# Substitutions in a minibinder against endonuclease III

The target is an archaeal endonuclease III.

Target sequence: MAINGEQVLPIDVHIFRIMKRLGIADEKDTYERLRAKLETEILPNQRTKSHLILIEFGRQVCRTQNPKCEYCPIKGYCEVKKT

Starting binder: MSIFKILLFMALAIIIQLLGPSKKIRNLMKKLGIALKEDKSMEDMLNIGEEAVKDRGEKGKAGKRFIKKAKKDVNSEEKVLDDMEDFIFEIKSQ

Structure prediction before any mutation:
């Protein structure tokens, strides 16, 4: 959770994968590097709002369990579902 | 491509996803993905979302509210983020 700006933008494995699919993270990035990239663009007072959006996208669109790939707007980027 | 544009893309994808399965919705999701990949304007992306919610009645109400506000606020990243947060809270409060 983001509190007083000291809580970083949390990056879990799901968000990291989405960012790779979007081309924001590459294979050389670590979780820490990706967080740093995103935090240079997201002001401390915007990080909670941004995190809410990221989490909900992962819950609604690109889910880890039973993903709805038919409706996935990054299907063309997605290496996992090439068939 | 800015992180703000990506966040807008995600909010719009959530809106379109919540409308339920259909061929039209699937095509609009694909269009949204292409718009992001081609770095289209935020207005172009909002127009895709607007088309998705246009004829959806009650199912599209939260999305319509967001898109209407976001189009008015399109020149202020902070205001559009506030609009996204309002949308997320609206759909979670059910």
């Amino acid at each position: 959770m983001a509190i007083n700006g000291e809580q970083v933008l949390p990056i879990d494995v799901h968000i990291f994968r989405i960012m790779k699919r979007l081309g924001i993270a590459d294979e050389k990035d670590t979780y820490e590097r990706l967080r740093a990239k995103l935090e240079t663009e997201i002001l401390p007072n915007q990080r909670t709002k941004s995190h809410l959006i990221l989490i909900e996208f992962g819950r609604q669109v690109c889910r880890t369990q039973n993903p709805k790939c038919e409706y996935c707007p990054i299907k063309g980027y997605c290496e996992v579902k090439k068939t | 491509m800015s992180i703000f544009k990506i966040l807008l893309f995600m909010a719009l994808a959530i809106i379109i996803q919540l409308l339920g399965p259909s061929k039209k919705i699937r095509n609009l999701m694909k269009k949204l993905g292409i718009a992001l990949k081609e770095d289209k304007s935020m207005e172009d992306m909002l127009n895709i979302g607007e088309e998705a919610v246009k004829d959806r009645g009650e199912k599209g109400k939260a999305g319509k509210r967001f898109i209407k506000k976001a189009k008015k606020d399109v020149n202020s990243e902070e205001k559009v983020l506030d609009d996204m947060e309002d949308f997320i809270f609206e759909i979670k409060s059910q």

All structures and binding outcomes here come from computation, and none has been measured.

## M10S+I14S+L81N

With M10S+I14S+L81N, the binder is predicted to hold the target less firmly. In its first helix, Ser10 keeps the target's Phe57 but loses Leu54, while Ser14 only grazes the surface Ile14 covered. In a binder loop, Asn81 hydrogen-bonds to target Gln46 but leaves Lys49. Lost nonpolar packing probably outweighs the new bond, and the starting design stays.

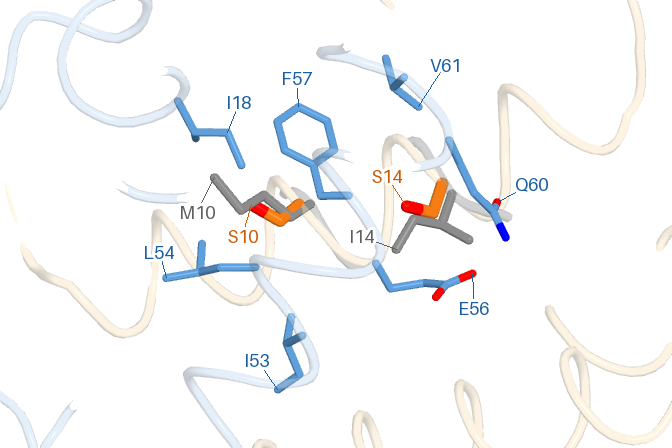
M10S and I14S near target Leu54, Glu56, Phe57 and Gln60, with old side chains gray, new ones orange and target residues blue. Only one of the repeated predictions is pictured each time, with dashes for its possible hydrogen bonds; some don't hold up in repeat predictions, and the text doesn't count them.

## Q17I+P21F+S22I

Following Q17I+P21F+S22I, predicted binding is reduced. Binder Gln17 originally rests against target Val61 and Tyr71, while loop residues Pro21 and Ser22 make little contact. The variant cannot be placed reliably on the target, so the cause is uncertain, and it is set aside.

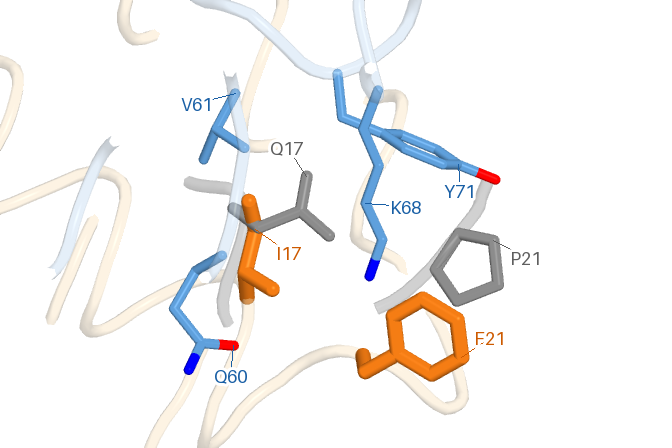
Q17I and P21F with target Gln60, Val61, Lys68 and Tyr71.

## M29I

The modelled grip of the M29I variant tightens. Ile29, in the binder's second helix, meets target Tyr71 and Pro73, as methionine did. Binder Ile25 now also reaches Tyr71, and binder Gln17 hydrogen-bonds to target Lys68. The stiffer, branched side chain may settle its neighbours against this target loop. M29I is carried forward.

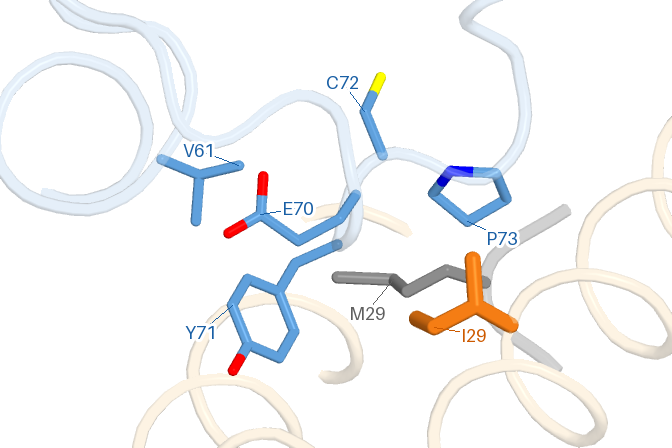
M29I beside target Tyr71 and Pro73.

## F9M+P21S+E78D

F9M+P21S+E78D yields a binder expected to grip more firmly than the best design so far. Met9 preserves phenylalanine's packing on target Pro73 and Ile74, and binder Met10 gains Ile74. Two loop positions that only brushed the target now form hydrogen bonds: Ser21 through its backbone to Tyr71, and Asp78 to Asn45 and Gln46. Their separate contributions are unknown, and all three substitutions are kept.

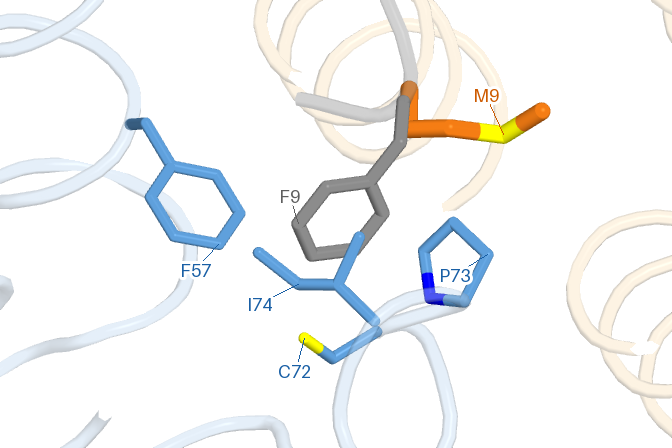
F9M near target Phe57, Pro73 and Ile74.

## A11R

Carrying A11R, the modelled complex appears much less stable than the best design so far. Ala11, in the first helix, hardly reaches target Ile53, whereas arginine packs against it. Despite some gains elsewhere, binder Ala13 loses target Phe57, and binder Gln17 loses its hydrogen bonds to Gln60 and Lys68. The long, charged side chain may displace the helix, and alanine stays.

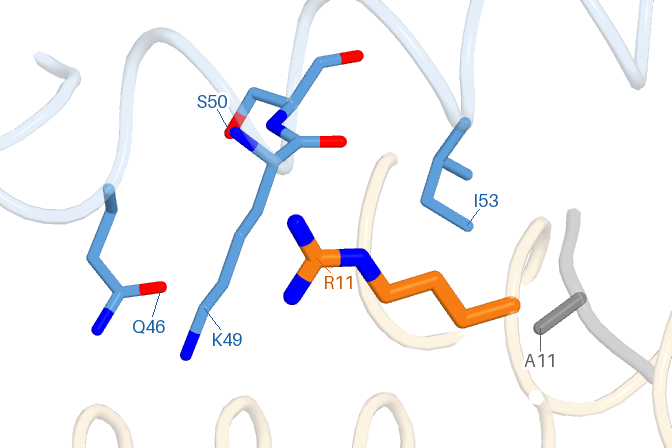
A11R near target Lys49, Ser50 and Ile53.

## M9V+I16L

With M9V+I16L, the binder's predicted hold weakens. Val9 retains target Pro73 but loses Ile74, as does binder Met10. Leu16, like the isoleucine before it, only skims target Tyr71. Valine may be too short to span this hydrophobic patch, although its effect is not isolated. Neither substitution is retained.

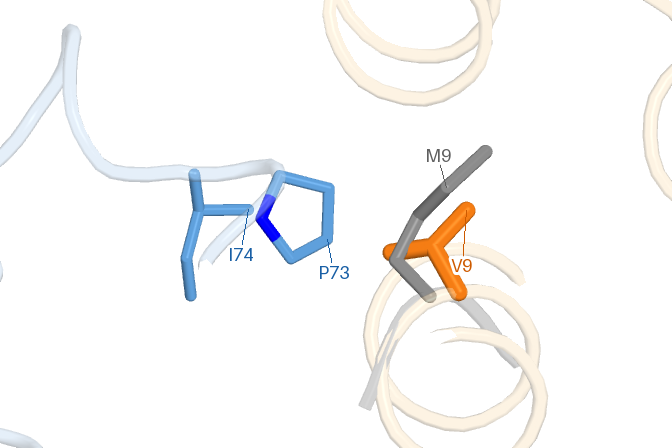
M9V beside target Pro73 and Ile74.

## L7Y+G33I+L81E

Following L7Y+G33I+L81E, computed binding is reduced. Binder Tyr7 hydrogen-bonds to the backbone of target Ile42 but abandons leucine's contacts with Ile53 and Leu54. Ile33 adds packing on target Pro73, which binder Ile29 loses. Glu81 forms a salt bridge with target Arg47 and hydrogen bonds to Lys49 and Ser50. These polar gains may not repay the cost of shedding water and rearranging the packing. The variant is dropped.

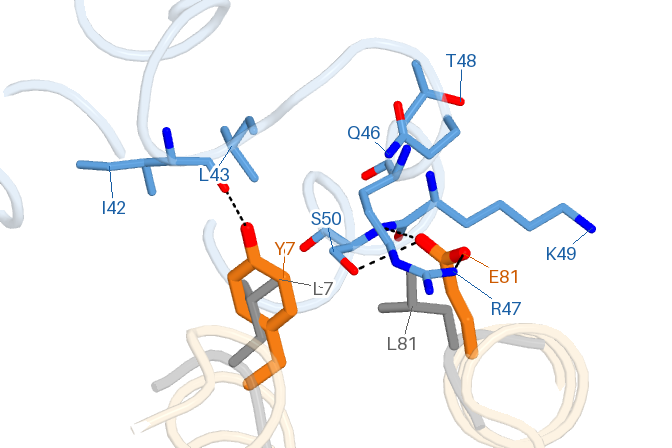
L81E and L7Y near target Ile42, Arg47, Lys49 and Ser50.

## M10F+L81I

The predicted grip of the M10F+L81I variant loosens sharply. Binder Phe10 keeps methionine's partners and also reaches target Ile18, while Ile81 meets the same residues as leucine. However, binder Ser21 loses its bond to target Tyr71, and binder Leu36 leaves Ile74. The rigid ring may wedge the surfaces apart, though Ile81 could contribute. Both are discarded.

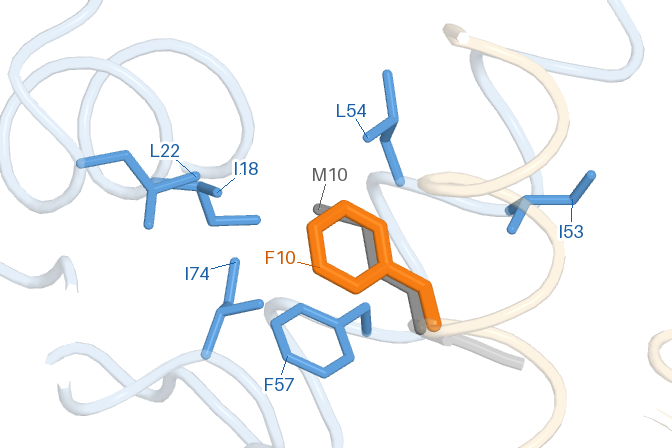
M10F among target Ile18, Leu54, Phe57 and Ile74.

## A11R+I29L

A11R+I29L yields a binder predicted to grip far less firmly than the best design so far. Binder Arg11 now forms a salt bridge with target Glu56, and Leu29 keeps Tyr71 and Pro73, but binder Ser21 and Ile25 lose their contacts with Tyr71. Since A11R alone carries a large penalty, this says little about leucine. Ala11 and Ile29 remain.

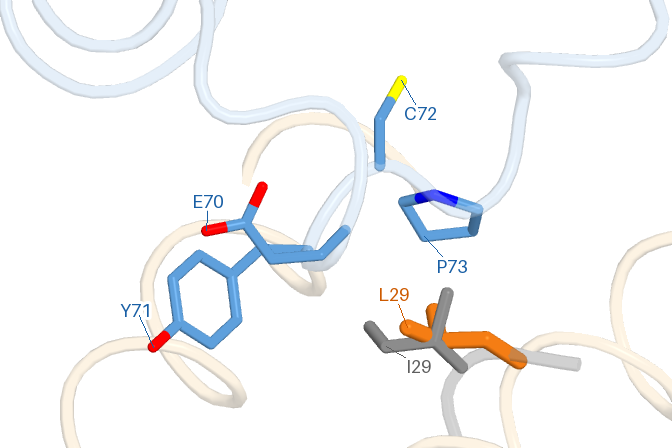
I29L beside target Tyr71 and Pro73.

## Q17V+E77R+L81R

Carrying Q17V+E77R+L81R, the computed complex appears far less stable. Binder Val17 touches target Lys68 and Tyr71, but its side chain cannot make glutamine's hydrogen bonds. Arg77 loses glutamate's faint contact with target Gln46, Arg81 leaves Lys49, and binder Asp78 loses its bonds to Asn45 and Gln46. Polar anchoring thus seems to suffer at both ends of the interface, and nothing is kept.

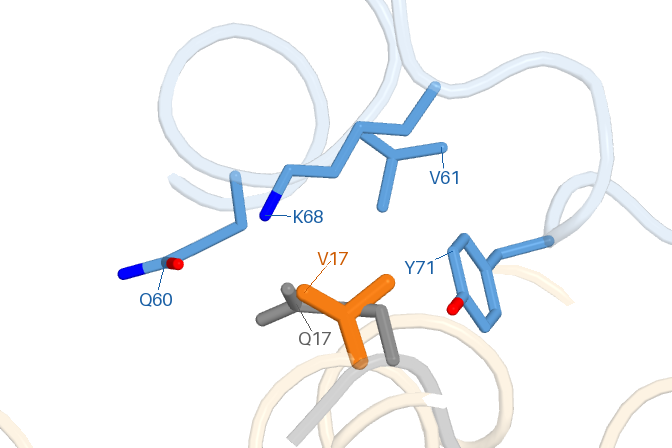
Q17V near target Gln60, Lys68 and Tyr71.

## L81K

With L81K, the binder is expected to hold the target less firmly. Lysine preserves packing on target Gln46 and Lys49 and adds a hydrogen bond to Gln46, but binder Asp78 loses its bonds to Asn45 and Gln46. A positive charge may be unwelcome beside target Arg47 and Lys49. Leucine stays.

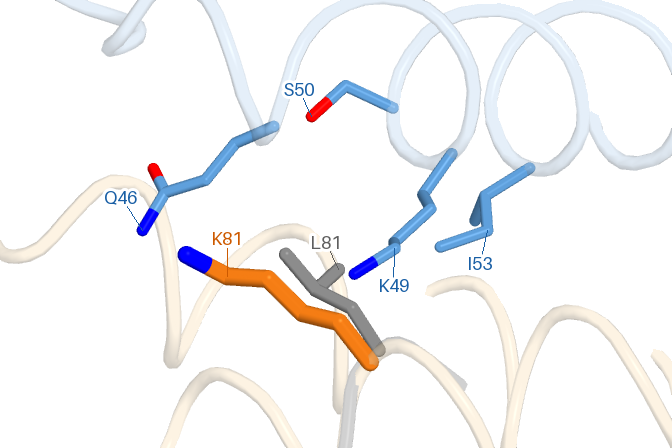
L81K beside target Gln46 and Lys49.

## L7A+Q17R+D82S

Following L7A+Q17R+D82S, predicted binding is reduced. Binder Ala7 gives up nearly all of leucine's packing. Arg17 lies against target Gln60, Val61, Lys68 and Tyr71, but brings its charge close to Arg63 and Lys68. Ser82 trades a salt bridge with target Lys49 for a hydrogen bond. Repulsion is one plausible cause among these changes, and the variant is set aside.

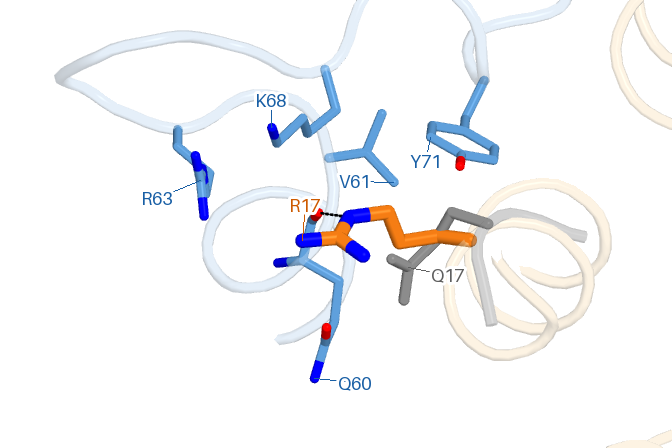
Q17R near target Gln60, Arg63, Lys68 and Tyr71.

## L7E+D82S

The modelled grip of the L7E+D82S variant neither tightens nor loosens appreciably. Binder Glu7 loses target Ile53 and Leu54 but hydrogen-bonds to Ser50, while Ser82 again hydrogen-bonds to Lys49. The bond to Ser50 may offset lost packing, and neither Leu7 nor the Asp82 salt bridge seems indispensable. The best design so far is unchanged.

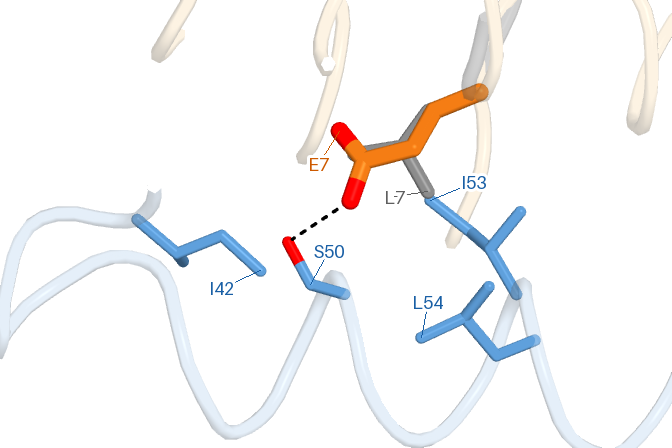
L7E near target Ser50, Ile53 and Leu54.

## S21A+L81F

S21A+L81F yields a binder predicted to grip about as firmly as the best design so far. Binder Ala21 keeps the backbone hydrogen bond to target Tyr71, which therefore needs no serine hydroxyl. Phe81 extends leucine's packing to target Ser50 and Ile53, perhaps offset by binder Ile14 leaving Gln60 and binder Ile88 leaving Leu52. Neither substitution is adopted.

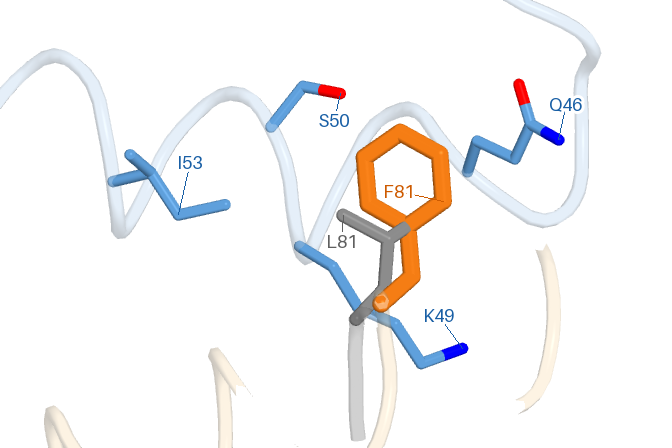
L81F near target Gln46, Lys49, Ser50 and Ile53.

## M10L

Carrying M10L, the modelled complex appears less stable. Binder Leu10 retains target Phe57 and Ile74 but misses Leu54, and binder Ile14 loses target Gln60. Alongside the serine and phenylalanine variants, this suggests that the site needs methionine's slender, flexible reach as well as its hydrophobicity. Met10 stays.

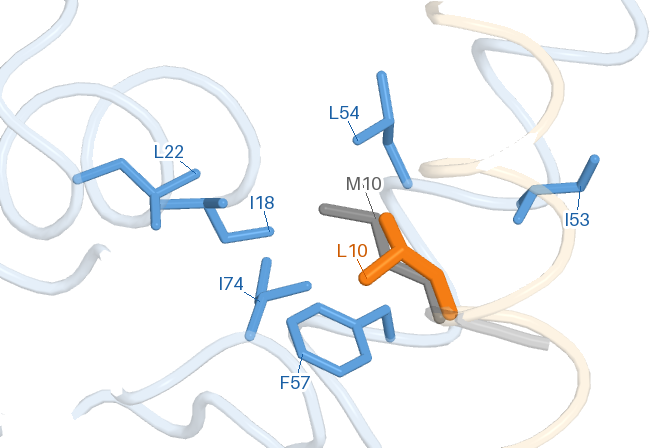
M10L among target Leu54, Phe57 and Ile74.

## L81M+D82P

With L81M+D82P, the binder is predicted to hold the target more firmly. Met81 adds target Ser50 to leucine's contacts. Pro82 gives up the Lys49 salt bridge and packs on Ile53, while binder Asp83 moves against Lys49. Binder Asp78 loses its hydrogen bonds, so these are apparently dispensable. Broader packing and a loop stiffened by proline may explain the gain, and both substitutions are kept.

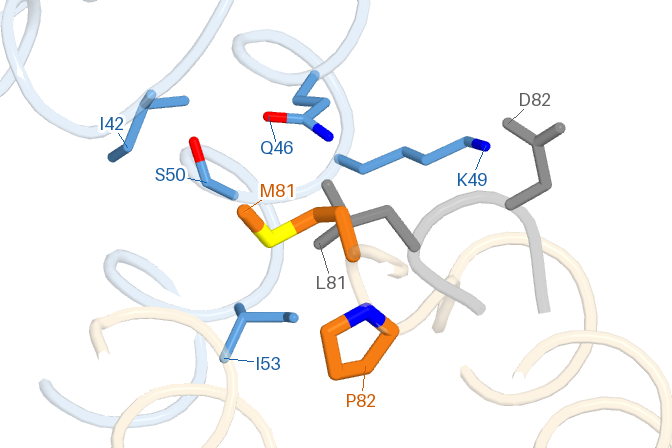
L81M and D82P near target Gln46, Lys49, Ser50 and Ile53, with the old binder laid onto the new pose.

## The final design

The best design overall carries F9M+P21S+M29I+E78D+L81M+D82P. It is predicted to bind much more strongly than the starting design, with a confidently modelled interface.

Final binder: MSIFKILLMMALAIIIQLLGSSKKIRNLIKKLGIALKEDKSMEDMLNIGEEAVKDRGEKGKAGKRFIKKAKKDVNSEDKVMPDMEDFIFEIKSQ

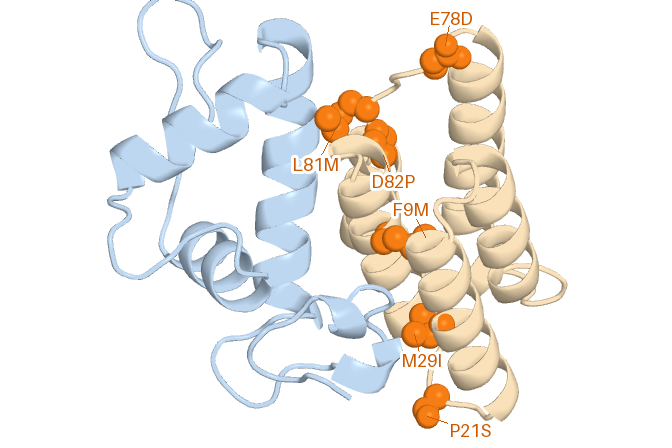
The final complex, with the target pale blue, the binder pale orange and side chains that differ from the start as orange spheres.

## What the target wants

The predictions favor a closely fitted, largely hydrophobic first helix. Binder Met10 reaches target Leu54, Phe57 and Ile74, flanked by Met9 on Pro73 and Ile74 and by Ile14 on Glu56 and Phe57. Position 11 is best left small. Leu7 covers target Ser50, Ile53 and Leu54, although glutamate is tolerated there alongside D82S.

Around target Tyr71 and Pro73, the models favor branched Ile29, a backbone hydrogen bond from binder position 21, and neutral, polar Gln17 bonding to Gln60 and Lys68. At the other end, they favor nonpolar Met81 and Pro82 against the target helix running from Gln46 to Ile53.

The predictions argue against arginine at binder position 11, lysine at 81 and leucine at 10. Less directly, they disfavor serine or phenylalanine at 10, valine at 9, and nonpolar or positive side chains at 17. An added contact seems to help only when the surrounding interface can accommodate it.